User: The target is a ribosomal-protein-serine acetyltransferase from Bacillota: MLKGTNIRIRPLEKEDLDCFYLWLQDQTHLGEFMDMQMVYKEQFFELFNKSIGNPSRFYAIIEDKEGKPLGEINFIRVLGSSTTLEIGLLIAEKSARGKGIGTESLRLFVNYLFKTQNIMRIQYKTRVDNIGMKKIGEKIGFQQEAILKKYEFVQGDYRDFYLMAITRDNWKLDE

The starting design is a 63-residue minibinder: NHIINLVFAELDDLLEEYPGTKNGEKAEAVADQLESEKASGTLTAQKAATMYLDLVKEIEASQ

Co-folded model of the target and the binder:
Amino acid sequence: MLKGTNIRIRPLEKEDLDCFYLWLQDQTHLGEFMDMQMVYKEQFFELFNKSIGNPSRFYAIIEDKEGKPLGEINFIRVLGSSTTLEIGLLIAEKSARGKGIGTESLRLFVNYLFKTQNIMRIQYKTRVDNIGMKKIGEKIGFQQEAILKKYEFVQGDYRDFYLMAITRDNWKLDE
Amino acid sequence: NHIINLVFAELDDLLEEYPGTKNGEKAEAVADQLESEKASGTLTAQKAATMYLDLVKEIEASQ
Repeated sequence: MLKGTNIRIRPLEKEDLDCFYLWLQDQTHLGEFMDMQMVYKEQFFELFNKSIGNPSRFYAIIEDKEGKPLGEINFIRVLGSSTTLEIGLLIAEKSARGKGIGTESLRLFVNYLFKTQNIMRIQYKTRVDNIGMKKIGEKIGFQQEAILKKYEFVQGDYRDFYLMAITRDNWKLDE
Repeated sequence: NHIINLVFAELDDLLEEYPGTKNGEKAEAVADQLESEKASGTLTAQKAATMYLDLVKEIEASQ
């Protein structure tokens, strides 16, 4: 368990899949920049149950101090670069957004990964109009490396994305 | 999308597990189709999950 000032980060357990499924099925939990896409619950459970225990990826729950789930943070190992991880972050609880929880979560997780994984680089992609997520990354030491033009079809259009990255050389541990 | 991202990661693992085999060829065909649909904007999370899970069942049945 990673312990912050306002939050905790713990591994996703099978019991969390109901909550995680509901977050992904409701646009109000996904915020402004991600698509809600429906899947059958059984398909979701089968897919994520197969992924639990795979060392090439990891899913974690972000909780408040009382143990209330606020969101999730994860990594997936990047094919073709065994020393690179890509992070996903979702603050699903609407009342938890805009309160520094995303920044605290990302900092704790990045620090954990660099301390415990033989990796050189951590990256994430975000829509260029997701100003908040870009600023969160910059506070931690992520830098924009690219603009991926018309990278992904999201909410009815092809969207431009930033590629944001931090290398071990630029990583500063300041807990 | 979390589901689509996970499906592609799972497919990458299958490609590394079954290089040069019939099962590797099946995994490659599924990955190519999903990449094409992603590029054309027609890929859904439901389709990605279905194609991956059907592929896994096919591989398991062949063993």

Where does it sit?

Advisor: Binder helix 1 lies along a hydrophobic patch that includes target Phe20, Leu24, Phe44, Leu47 and Phe48, with Arg57 nearby. Helix 3 meets target Gln37, Gln43 and Lys50, and the end of helix 2 touches target Tyr158. All structures and binding effects here are computed, not measured.

User: Should I prioritize Leu6Val/Ala39Val/Leu53Lys?

Advisor: No, predicted binding falls. Binder Leu6 originally rests against target Leu47 and Phe48, Leu53 against target Gln43 and Glu46, and the Ala39 backbone bonds to target Tyr158. The variant has no reliable placement. Valine may fit position 6 poorly, but no mutation is isolated.

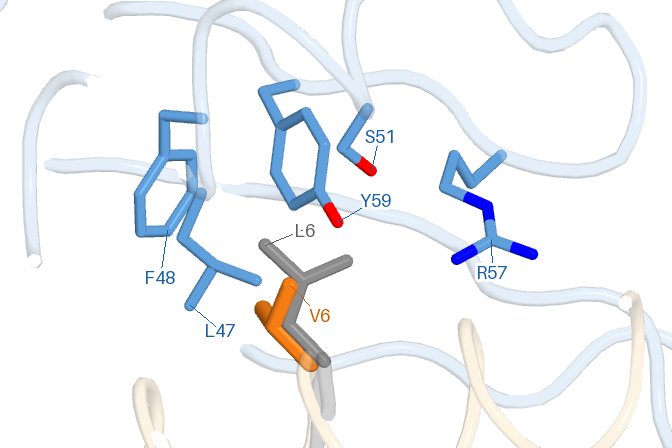
Leu6Val beside target Leu47 and Phe48, with the old side chain gray, the new one orange and target residues blue. Each close-up shows one of several predicted models, with close polar atoms joined by dashes; some don't hold up in repeat predictions, and the text doesn't count them.

User: True or false: His2Leu/Gly41Val/Gln46Val would cost some binding.

Advisor: False; predicted binding is retained. Binder Leu2 loses histidine's hydrogen bond to target Glu72 but reaches Phe48. The new valines touch target Phe153, Tyr158 and Tyr40, perhaps offsetting lost backbone bonds to Tyr158. The starting design remains the baseline.

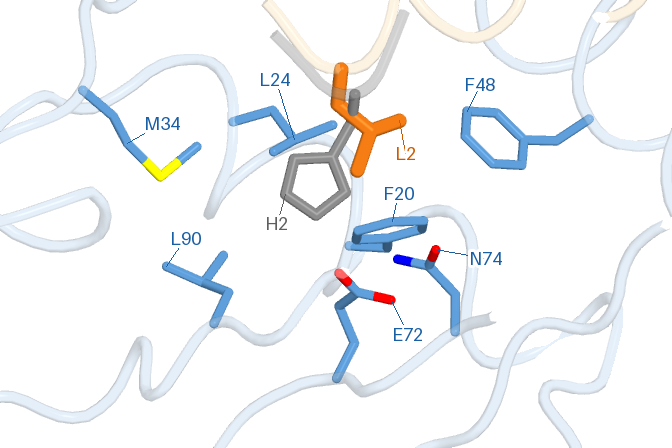
His2Leu among target Phe20, Leu24, Phe48 and Glu72.

User: Is binding diminished in the Glu10Ser/Tyr52His variant?

Advisor: Yes, it is predicted to be. The mutations replace a glutamate paired with target Arg57 and a tyrosine lying against target Leu47. No dependable complex emerges, so either could be responsible.

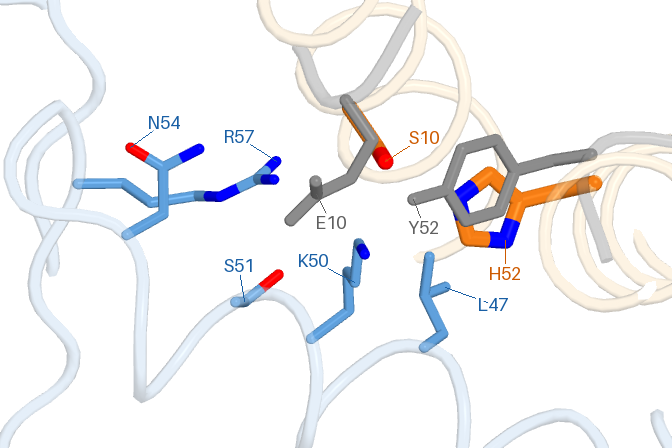
Glu10Ser/Tyr52His near target Leu47 and Arg57.

User: Give me a call on Glu10Arg/Leu43Glu: keep, cut, or indifferent?

Advisor: Cut; modelled binding worsens sharply, and the binder's position becomes uncertain. Arginine at position 10 may repel target Arg57. Binder Leu43 only grazes target Gln37, so a charge there might instead disturb the binder's own fold.

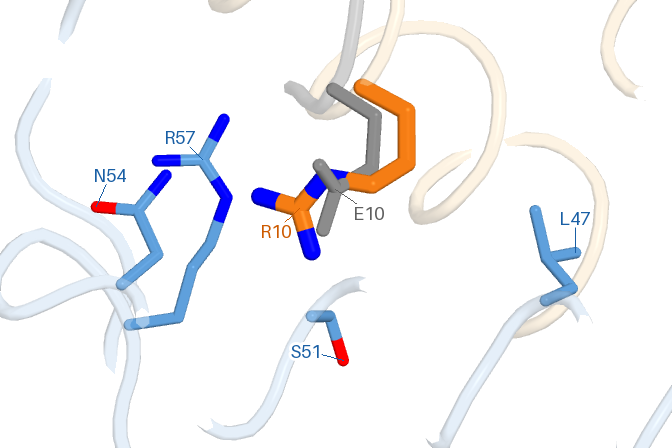
Glu10Arg near target Ser51 and Arg57.

User: Does Ala49Phe/Val56Ala lose affinity?

Advisor: Yes, a large loss is predicted. Binder Ala49 sits just within reach of target Gln43, and Val56 leans on target Lys50. A rigid ring at 49 may crowd the interface, though there is no trustworthy structure to confirm it.

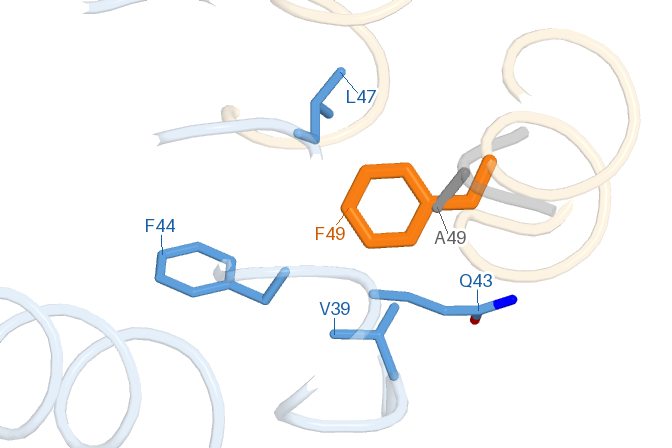
Ala49Phe beside target Val39, Gln43 and Leu47.

User: Thinking about Ile3Gln/Asn5Gln/Leu53Glu. Worth it?

Advisor: Probably not; binding is predicted to fall steeply, with no settled placement. Binder Ile3 covers target Val39 and Phe44, which probably suit a polar amide poorly, and Glu53 could repel target Glu46. Binder Asn5 has little contact to lose.

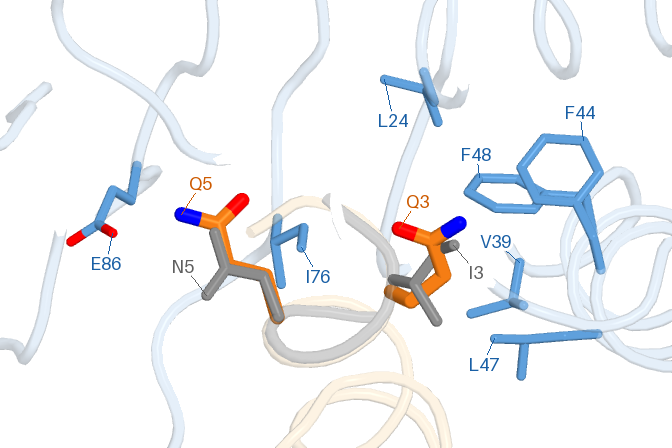
Ile3Gln/Asn5Gln near target Val39, Phe44 and Ile76.

User: Should I prioritize Ala45Ser/Val56Ser?

Advisor: Yes, predicted binding rises greatly, and this becomes the baseline. Binder Ser56 hydrogen-bonds to target Lys50 where valine merely packed, a sensible match of hydroxyl and amine. Binder Ser45 still touches target Gln37 but loses its backbone bond, while binder Asn1 gains contact with that glutamine and His2 bonds to it. Either serine could drive the gain.

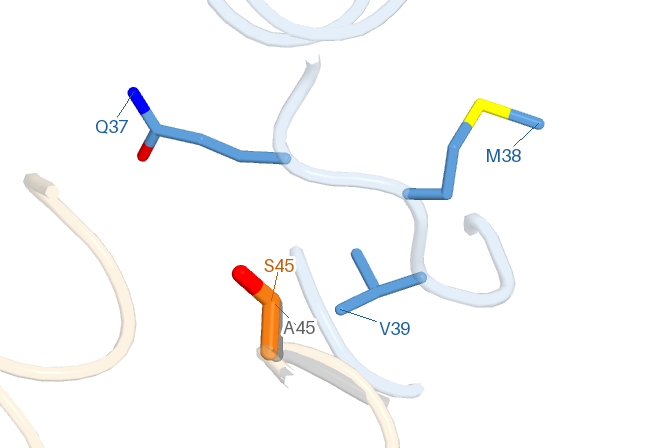
Ala45Ser beside target Gln37, Met38 and Val39.

User: True or false: Asp12Gln/Glu60Gln would cost some binding.

Advisor: False; computed binding holds, and the baseline stays. Binder Gln12 touches target Leu79 as aspartate did. Position 60 loses its salt bridge to target Lys50, suggesting that this pair contributes little, as is common for exposed charges.

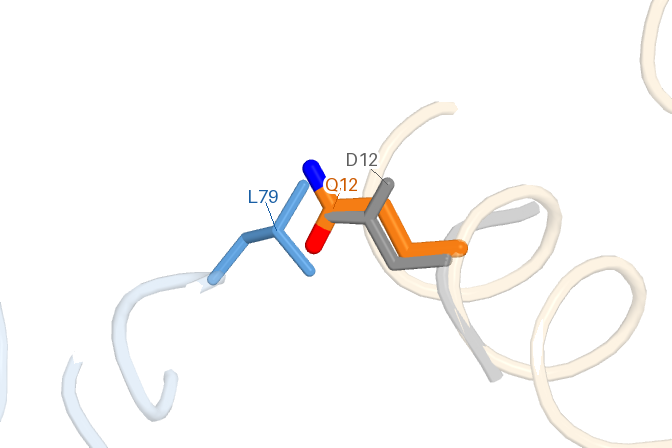
Asp12Gln beside target Leu79.

User: Is binding diminished in His2Ile/Ala49Leu?

Advisor: No, it is enhanced in the prediction, and both mutations carry forward. Binder Ile2 gives up histidine's side-chain bonds to target Gln37 and Glu72 and settles against Phe20 and Met34. Binder Leu49 extends beyond target Gln43 to Val39 and Leu47. Hydrophobic burial plausibly outweighs the lost polar bonds.

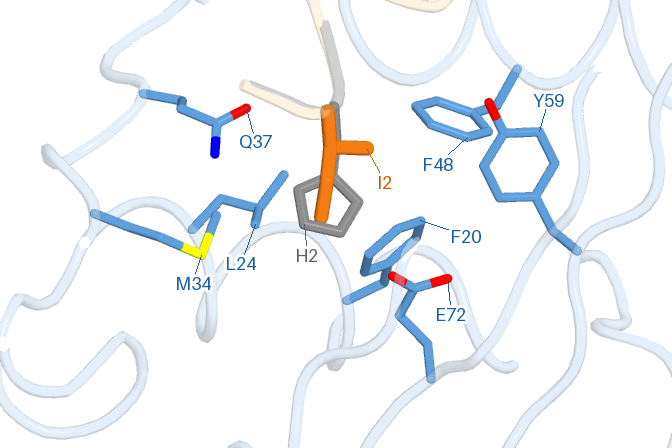
His2Ile among target Phe20, Met34 and Gln37.

User: Keep, cut, or indifferent on Asn5Arg/Glu10Met/Leu49Ala?

Advisor: Keep; predicted binding improves, making this the baseline. Where asparagine only brushed target Ile76, binder Arg5 lies along it, hydrogen-bonds to target Asn74 and the Glu86 backbone, and forms a salt bridge with Glu86. Arginine's length and charge seem well suited to these strands. Binder Met10 trades bonds to target Ser51 and Arg57 for packing against Leu47 and Lys50, while position 49 returns to alanine and touches only target Gln43. Neither binder Glu10 nor Leu49 appears essential in this combination.

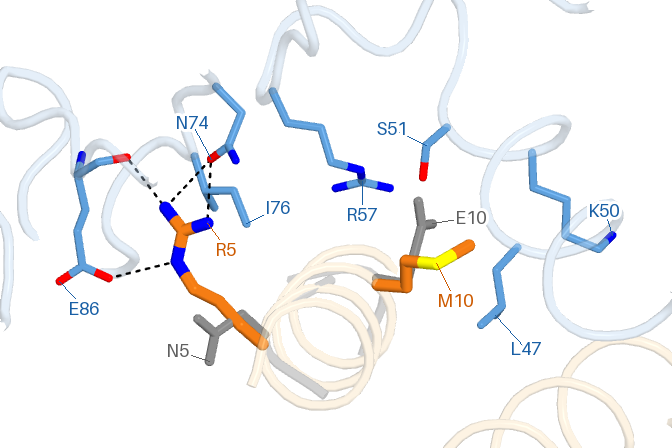
Asn5Arg/Glu10Met near target Leu47, Lys50, Asn74 and Glu86.

User: Thinking about Leu6Ile/Asp12Thr/Asp13Pro. Worth it?

Advisor: Probably not; a large drop is predicted. Binder Pro13 loses aspartate's bonds to target Asn54 and Arg57 and, lacking a backbone amide hydrogen, may distort helix 1. Binder Ile6 also loses contact with target Arg57, while Thr12 still meets target Leu79.

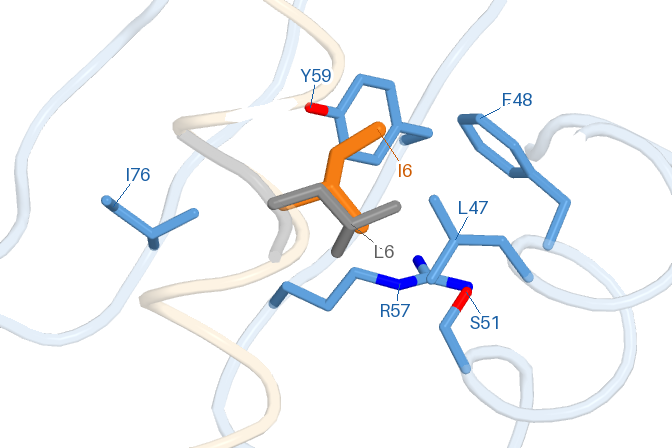
Leu6Ile among target Leu47, Phe48, Arg57 and Tyr59.

User: Does Ile3Tyr/Arg5Ile/Lys57Arg lose affinity?

Advisor: Yes, computed affinity falls heavily. Binder Ile5 cannot make arginine's bonds to target Asn74 and Glu86. Binder Tyr3 stays on the hydrophobic patch and bonds to target Gln25, but neighboring Ile2 loses target Met34 and Gln37, possibly through crowding. A new salt bridge from binder Arg57 to target Glu46 does not compensate.

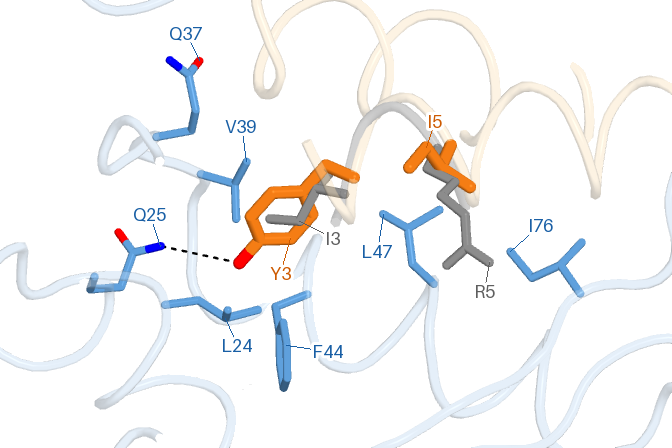
Ile3Tyr/Arg5Ile near target Gln25, Phe44 and Ile76.

User: Should I prioritize Ala9Tyr/Ser45Leu?

Advisor: No, expected binding falls sharply. Binder Tyr9 touches target Ile76 as alanine did, and Leu45 extends from target Gln37 to Met38 and Val39. However, binder Arg5 loses target Ile76 and binder Ile3 loses target Leu24, so the added bulk may displace helix 1.

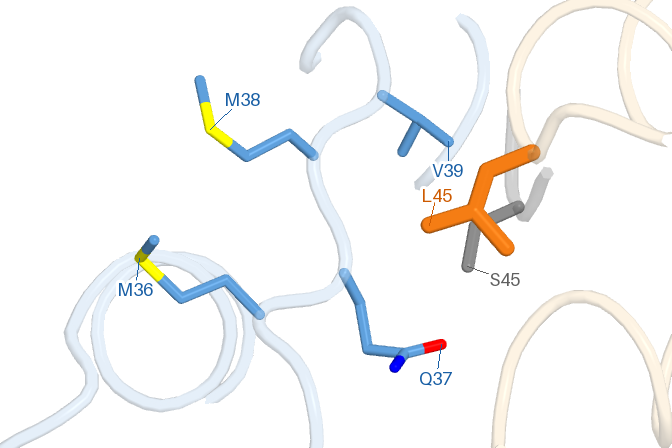
Ser45Leu beside target Gln37, Met38 and Val39.

User: True or false: Lys38His/Tyr52Met would cost some binding.

Advisor: False; predicted binding is about the same, so the baseline stands. Binder position 38 only skims target Glu152 either way. Binder Met52 preserves tyrosine's contact with target Leu47, suggesting that a ring is unnecessary.

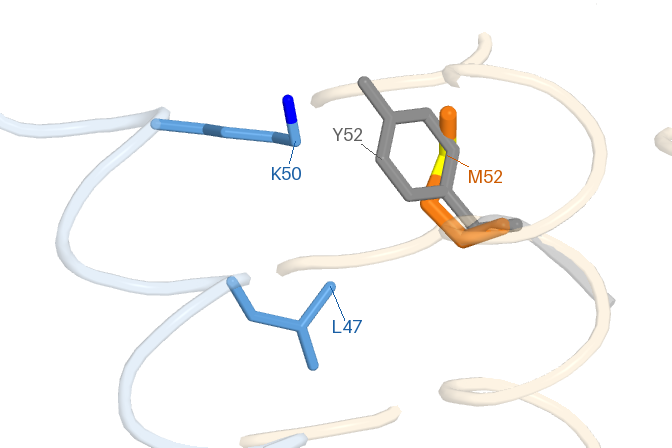
Tyr52Met beside target Leu47 and Lys50.

User: Is binding diminished in Asn1Arg/Ala39Leu/Ser45Gln?

Advisor: Yes, modelled binding is diminished. Binder positions 1 and 39 lose backbone bonds to target Glu152 and Tyr158, respectively. Binder Gln45 adds a hydrogen bond to target Gln37, but binder Ile2 and Ile3 shed some packing, which suggests that the start of helix 1 loosens.

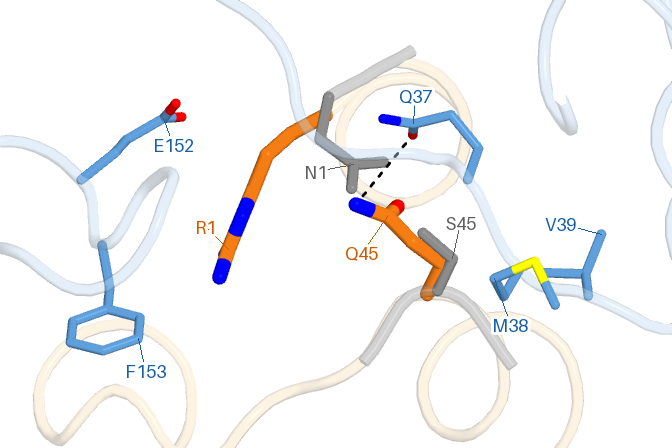
Asn1Arg/Ser45Gln near target Gln37, Glu152 and Phe153.

User: Your call on Leu6Trp/Ala9Ser: keep, cut, or indifferent?

Advisor: Indifferent; predicted binding is flat, and neither mutation carries forward. Binder Trp6 reaches target Phe20 and Phe44 and bonds to Tyr59, while binder Ser9 bonds to target Arg57. Contacts lost by binder Asn1 and Ile2 may cancel those gains.

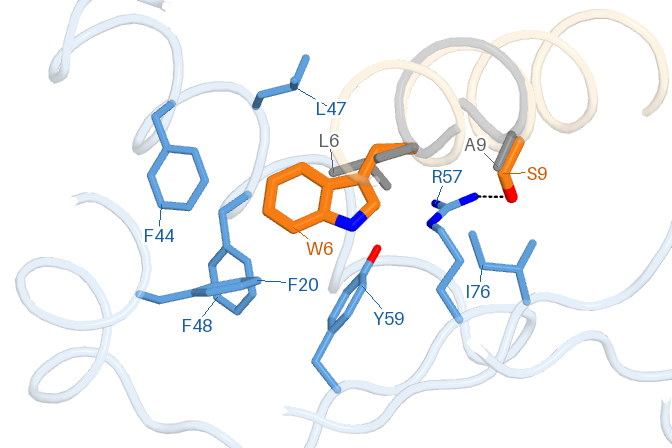
Leu6Trp/Ala9Ser among target Phe20, Phe44, Arg57 and Tyr59.

User: Which design is best overall?

Advisor: The baseline carrying His2Ile/Asn5Arg/Glu10Met/Ala45Ser/Val56Ser has a confidently modelled interface and is predicted to bind far better than the start.

Its sequence is: NIIIRLVFAMLDDLLEEYPGTKNGEKAEAVADQLESEKASGTLTSQKAATMYLDLSKEIEASQ

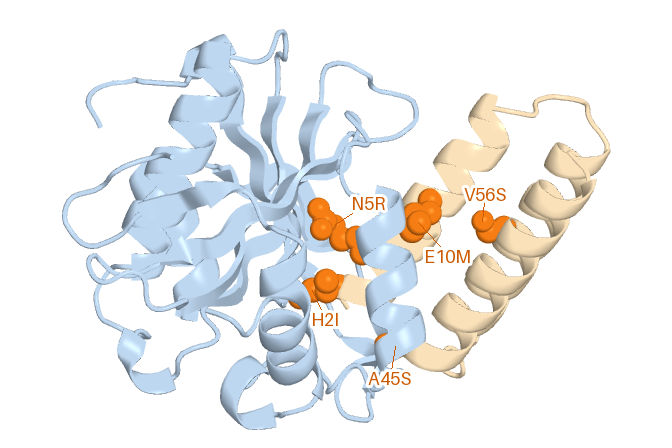
The final complex, with the target pale blue, the binder pale orange and side chains that differ from the start as orange spheres.

User: What does this target want from a binder?

Advisor: The predictions favor a hydrophobic face on helix 1, with binder Ile2, Ile3, Leu6 and Met10 covering the target patch around Phe20, Phe44 and Leu47. Charged partners flank it: binder Arg5 for target Glu86, and binder Asp13 for target Arg57. On helix 3, they favor serines at 45 and 56, beside target Gln37 and Lys50, alanine or leucine at 49, tyrosine or methionine at 52, and leucine at 53. Binder positions 12 and 60 tolerate glutamine.

They disfavor variants with proline in helix 1, glutamine or tyrosine at 3, beta-branched residues at 6, aromatic rings at 9 or 49, arginine at 10, larger residues at 39 or 45, or charge at 53. Because every variant combines mutations, each single-position preference remains an inference.